Our target is a DNA-binding transcriptional regulator of the MarR family, from Cohnella. The site is mostly helical, with exposed aromatic side chains and several lysines and arginines.

Here is the target: MDLNDGAIGYLLSRAYFLHKKKATQLLEAFGITPEQYGILHQLNKQEGITQKALAELHGKDQTSIGKTLERLENKKLVIRKTDQVDRRAILLYLSSEGKALYEETFPVMQGLNGDLVDRITPEGNDQLTALLRKLNQALNS

And here is our starting design, a 69-residue minibinder: QPTVPASDVADELLEDVRMLADPWVGSPPPERERYAELLAEVLGISVDEARAVFEEYERLVRRYRRRAQ

Every effect we discuss rests on a modelled interface, so structures and outcomes alike are computed, not measured.

The binder's opening loop lies against target G31 and I32. Its first helix runs from target R71 and K75 past K20 to F17, and its second covers target Y10 and R14. All mutations are in the binder.

## Round 1

The predicted effect of D8Y/E12I/L20D on binding is strongly detrimental, and no reliable pose emerges. Binder D8 starts out pairing with target R71 and K75 and hydrogen-bonding to Q36, while binder E12 pairs with target K20. We remove both charges and put a new one where L20 meets target F17. Any of these could hurt.

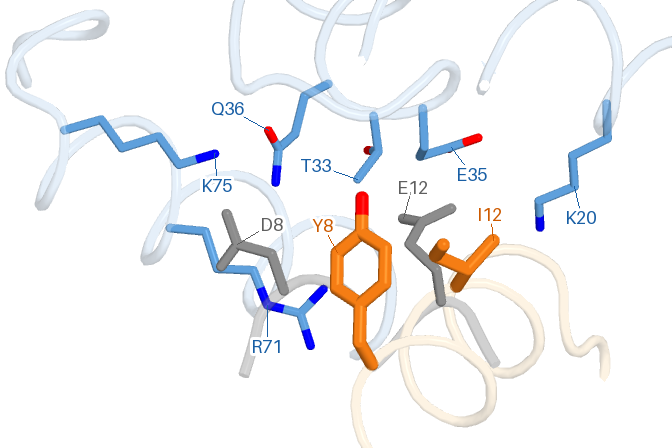
Binder D8Y and E12I near target K20, Q36, R71 and K75, with old side chains gray, new ones orange and target residues blue. Here and below, any dashes link polar atoms that lie close in one sampled model; some don't hold up in repeat predictions, and the text doesn't count them.

## Round 2

The E12M/R34S/Y35D variant is predicted to be a much weaker binder than the starting design, again without a settled pose. Methionine cannot keep the salt bridge to target K20. Binder R34 and Y35 both rest on target Y10, and their short, polar replacements probably cover that ring poorly.

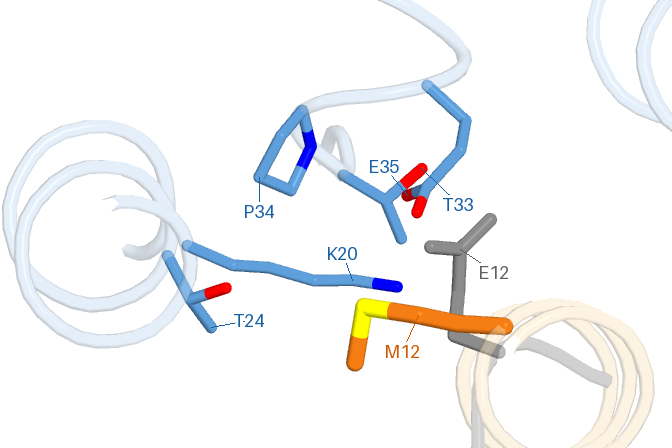
Binder E12M near target K20, T33 and E35.

## Round 3

The thing to know about Q1S/S7E/R34M is that it strengthens the predicted interaction, so we carry all three forward. Position 1 makes no lasting contact either way. Position 7, in the first helix, trades a hydrogen bond to target R71 for packing against it. M34 still touches target Y10, and its flexible, uncharged chain may suit the ring better, though we cannot separate the contributions.

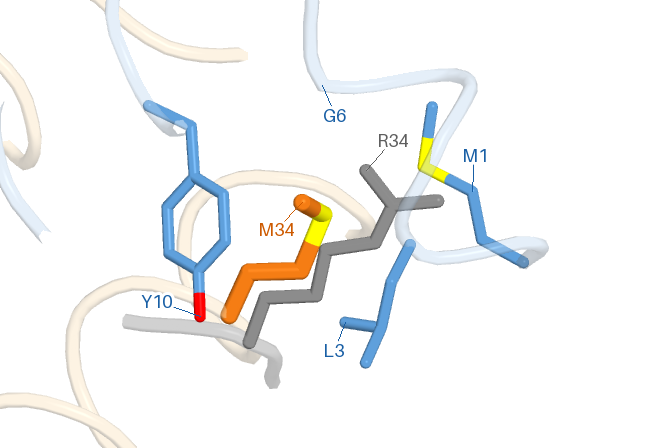
Binder R34M near target L3 and Y10.

## Round 4

The V4A/E15I/P30A variant probably binds much worse, according to the model. Loop residue V4 lies against target E28, G31 and I32, and alanine loses them all. I15 gives up a salt bridge to target K60, while position 30 has no steady partner before or after. The lost packing and charge pair are both plausible causes.

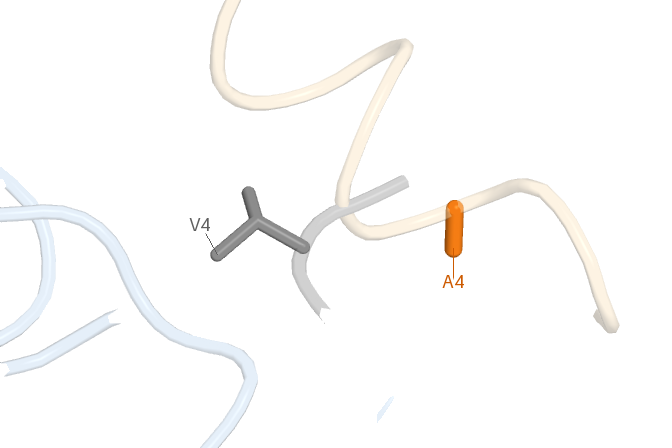
Binder V4A, with the old binder laid onto the new pose and no target residue near enough to draw.

## Round 5

With D8S/M34I, we expect a far poorer binder than the best design so far, and the model cannot place it with confidence. Serine lacks the charge that pairs with target R71 and K75. Branched isoleucine may also fit target Y10 less readily than methionine.

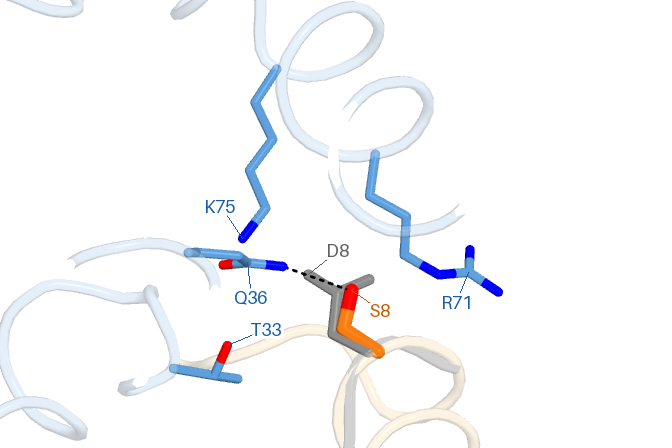
Binder D8S near target Q36, R71 and K75.

## Round 6

E12D/R18K/E41D makes the modelled binder no more or less sticky, so we leave it behind. Each mutation conserves charge. D12 still pairs with target K20, D41 switches from target R14 to K21, and K18 loses arginine's salt bridge to target D61. These charge pairs seem to allow some rearrangement.

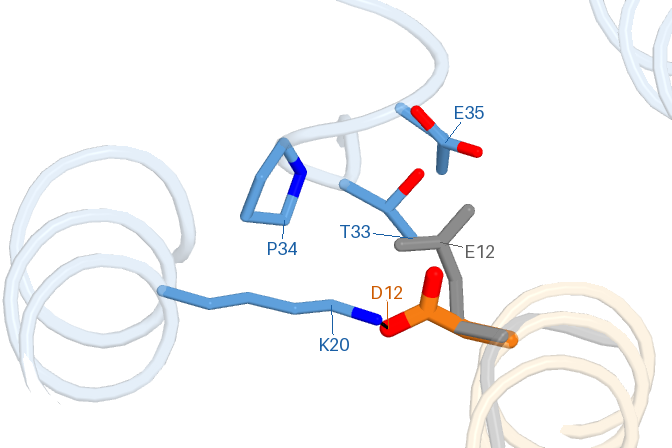
Binder E12D near target K20, T33 and E35.

## Round 7

The computed effect of P5N/M34R/L38V on binding is detrimental. Loop residue P5 rests against target K75, which asparagine only grazes. R34 still meets target Y10. In the second helix, L38 spans target Y10, S13, R14 and F17, and the shorter valine loses S13. Looser packing may explain the drop.

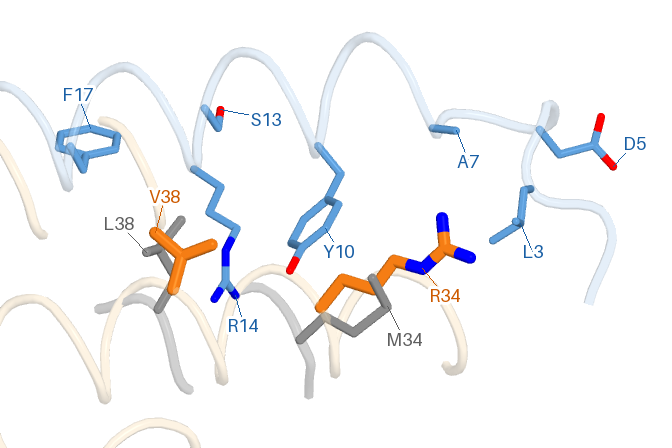
Binder L38V and M34R near target Y10, S13, R14 and F17.

## Round 8

The S1T/D8E/E12D variant is predicted to bind no differently from the best design so far, and is not kept. Position 1 stays clear of the target, and D12 retains target K20. E8 loses the salt bridge to target R71 but still touches it, and keeps its bonds to Q36 and K75. Apparently either acid can serve here.

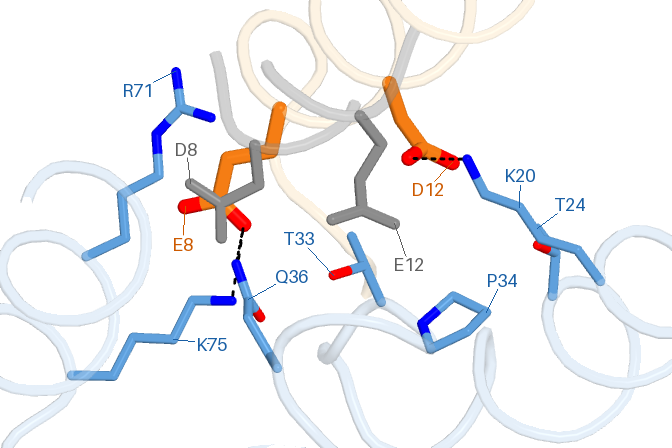
Binder D8E and E12D near target K20, Q36, R71 and K75.

## Round 9

What matters about V4I/L20F/E41G is that it greatly weakens the predicted interaction. Yet I4 adds target T33 to its neighbours, and F20 reaches target S13 and Y16 as well as F17. Glycine, however, loses the salt bridge to target R14 and may destabilize the binder's second helix. The larger F20 could also disturb the fit, since binder L38 loses touch with target S13.

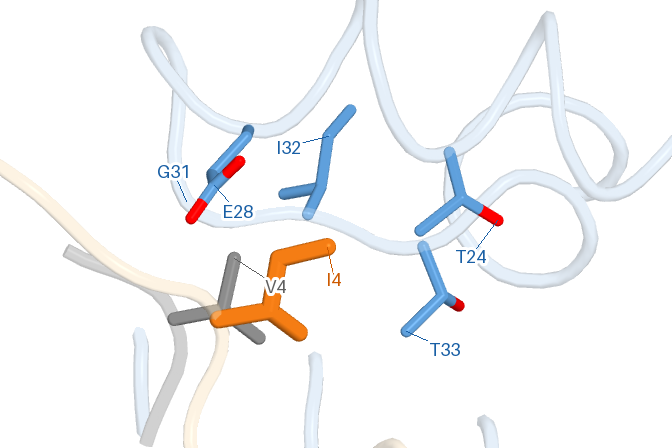
Binder V4I near target E28, G31, I32 and T33.

## Round 10

The E7W/D8N/E12K variant probably binds much worse, with no dependable pose in the prediction. Three acids leave the first helix at once. W7 and N8 offer no negative charge to target R71 and K75, and K12 would put a positive charge near target K20, so the electrostatic match is likely spoiled.

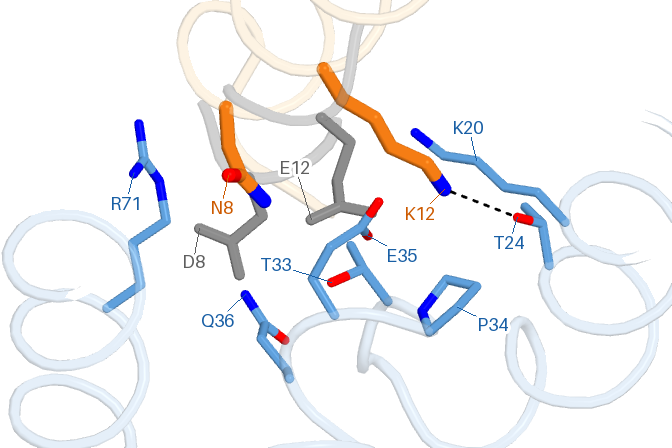
Binder E12K and D8N near target K20, Q36 and R71.

## Round 11

M19A/E31D/L38I gives what is likely a far poorer binder, one the model cannot dock convincingly. Alanine removes most of the side chain that covers target Y16 and F17, and isoleucine changes the shape presented to target Y10, S13, R14 and F17. E31 only brushes target G6, so the two nonpolar changes are the likelier causes.

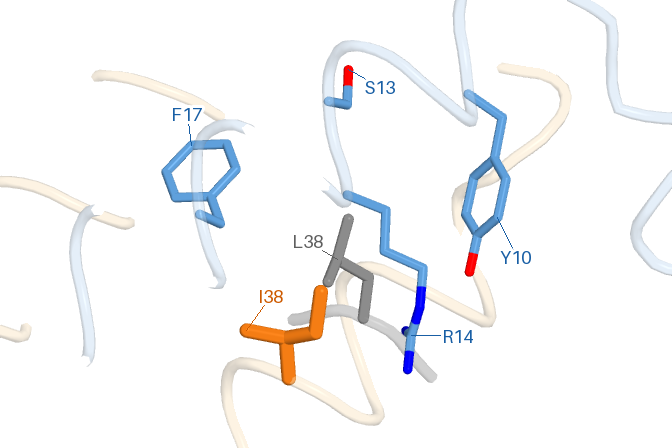
Binder L38I, laid onto the earlier design's pose, near target Y10, S13, R14 and F17.

## Round 12

V4E/R18Q/M34Y makes the modelled binder less sticky. E4 loses valine's packing, perhaps because an acid is unwelcome near target E28, and Q18 loses the salt bridge to target D61. Y34 stays on target Y10, but the added ring brings no new partner.

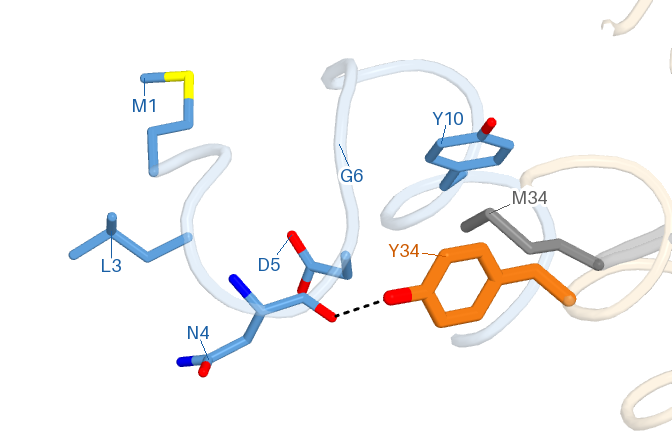
Binder M34Y near target L3, G6 and Y10.

## Round 13

The predicted effect of D8W/E12D is strongly detrimental, leaving no trustworthy pose. We have seen D12 tolerated in rounds 6 and 8, so suspicion falls on W8. It puts a bulky, neutral ring where a small acid engages target Q36, R71 and K75.

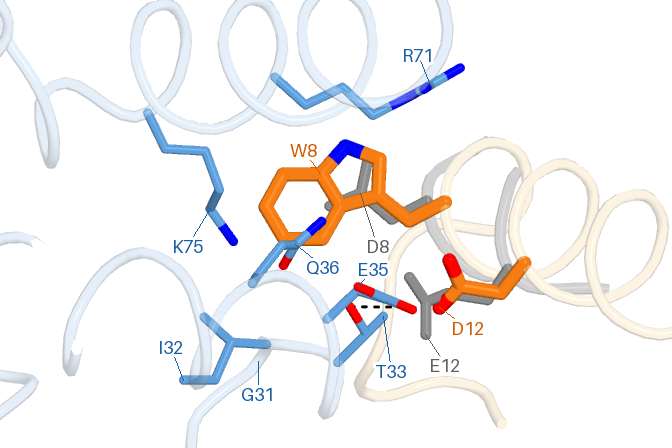
Binder D8W and E12D near target E35, Q36, R71 and K75.

## Round 14

The V9R/D16T/E31L variant is predicted to be a stronger binder, and becomes the best design so far. Position 9, previously without a steady partner, now forms a salt bridge with target E28. L31 packs against target L3 and Y10, where glutamate only skimmed G6. T16 stays on target F17 but gives up the salt bridge to K20. The new charge pair and nonpolar contact plausibly outweigh that loss.

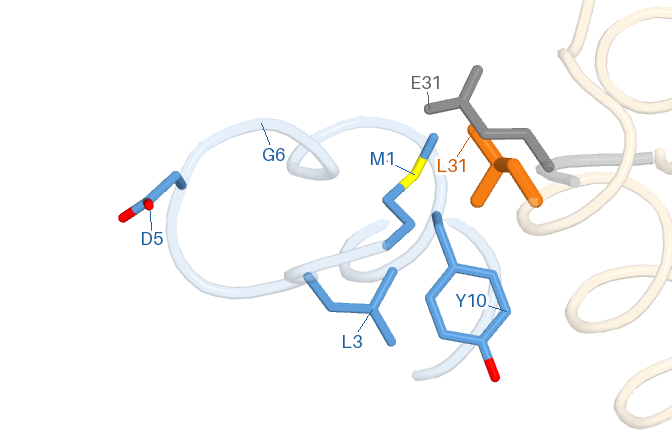
Binder E31L near target L3, G6 and Y10.

## Round 15

The point about V4I/E12S is that it strengthens the computed interaction, and we keep both mutations. I4 adds packing on target T33 and a backbone hydrogen bond with E28, which suggests it was not the trouble in round 9. E12 pairs with target K20 but sits near the like charge of E35. Serine hydrogen-bonds to both, probably relieving that repulsion, and binder T16 now bonds to target K20 too.

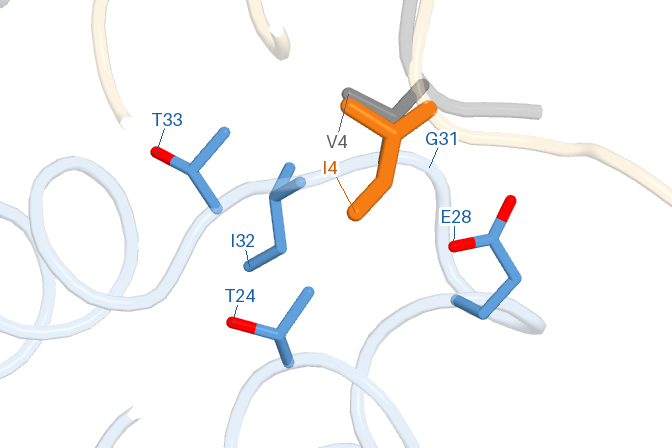
Binder V4I near target E28, G31, I32 and T33.

## Round 16

The M19E/L20M variant probably binds about equally in the model, so the best design so far stands. Both positions stay on target F17, and E19 adds a hydrogen bond to target Y16 and salt bridges to K20 and K60. But binder S12 loses its bonds to target K20, and binder I4 slips off target T33. The gains and losses may cancel.

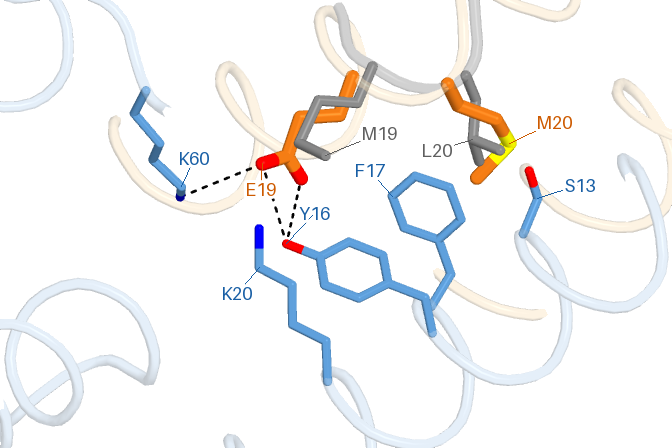
Binder M19E and L20M near target Y16, F17, K20 and K60.

## Round 17

With M19E/G44D, predicted binding is likely on par with the best design so far, and we keep neither. This time E19 only packs on target F17, so its salt bridges look unreliable. Loop residue D44 reaches target K21 where glycine had no partner, and the contacts do not explain why this brings no gain.

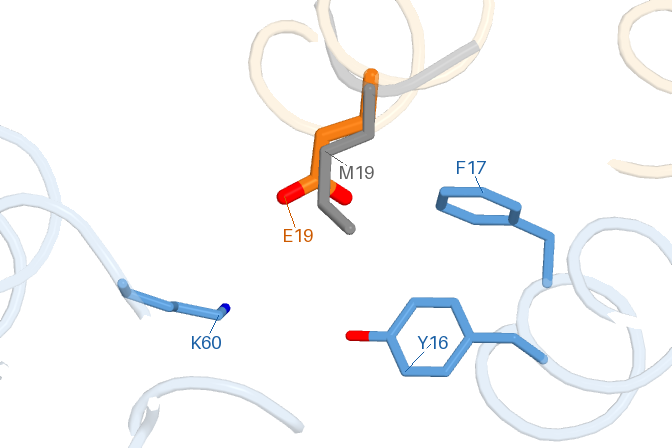
Binder M19E near target Y16, F17 and K60.

## What this target wants

The best design overall comes from round 15. It carries Q1S/V4I/S7E/V9R/E12S/D16T/E31L/R34M and is predicted to bind far better than the start, with a confidently modelled interface.

Here is its sequence: SPTIPAEDRADSLLETVRMLADPWVGSPPPLREMYAELLAEVLGISVDEARAVFEEYERLVRRYRRRAQ

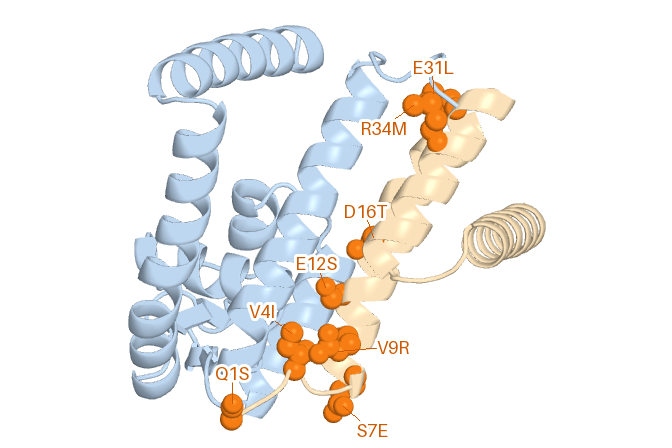
The final complex, with the target pale blue, the binder pale orange and side chains that differ from the start as orange spheres.

Since mutations always come in groups, our lessons are inferences. The predictions favor an acid at binder position 8, facing target Q36, R71 and K75, supported by binder D11 and by E15 pairing with target K60. They favor arginine at 9 for target E28, and a small hydrogen-bonding residue at 12, between target K20 and E35, though acids are tolerated there.

They also favor nonpolar cover. That means isoleucine or valine at 4 against target G31 and I32, and binder L31, M34, Y35 and L38 around target Y10. Target F17 is covered by binder T16, M19, L20 and V42, with glutamate acceptable at 19. Beside this patch, an acid at 41 pairs with target R14 or K21.

What they suggest avoiding is a neutral residue at 8, a hydrophobic or positive one at 12, alanine or glutamate at 4, alanine at 19, valine or isoleucine at 38, and glycine at 41.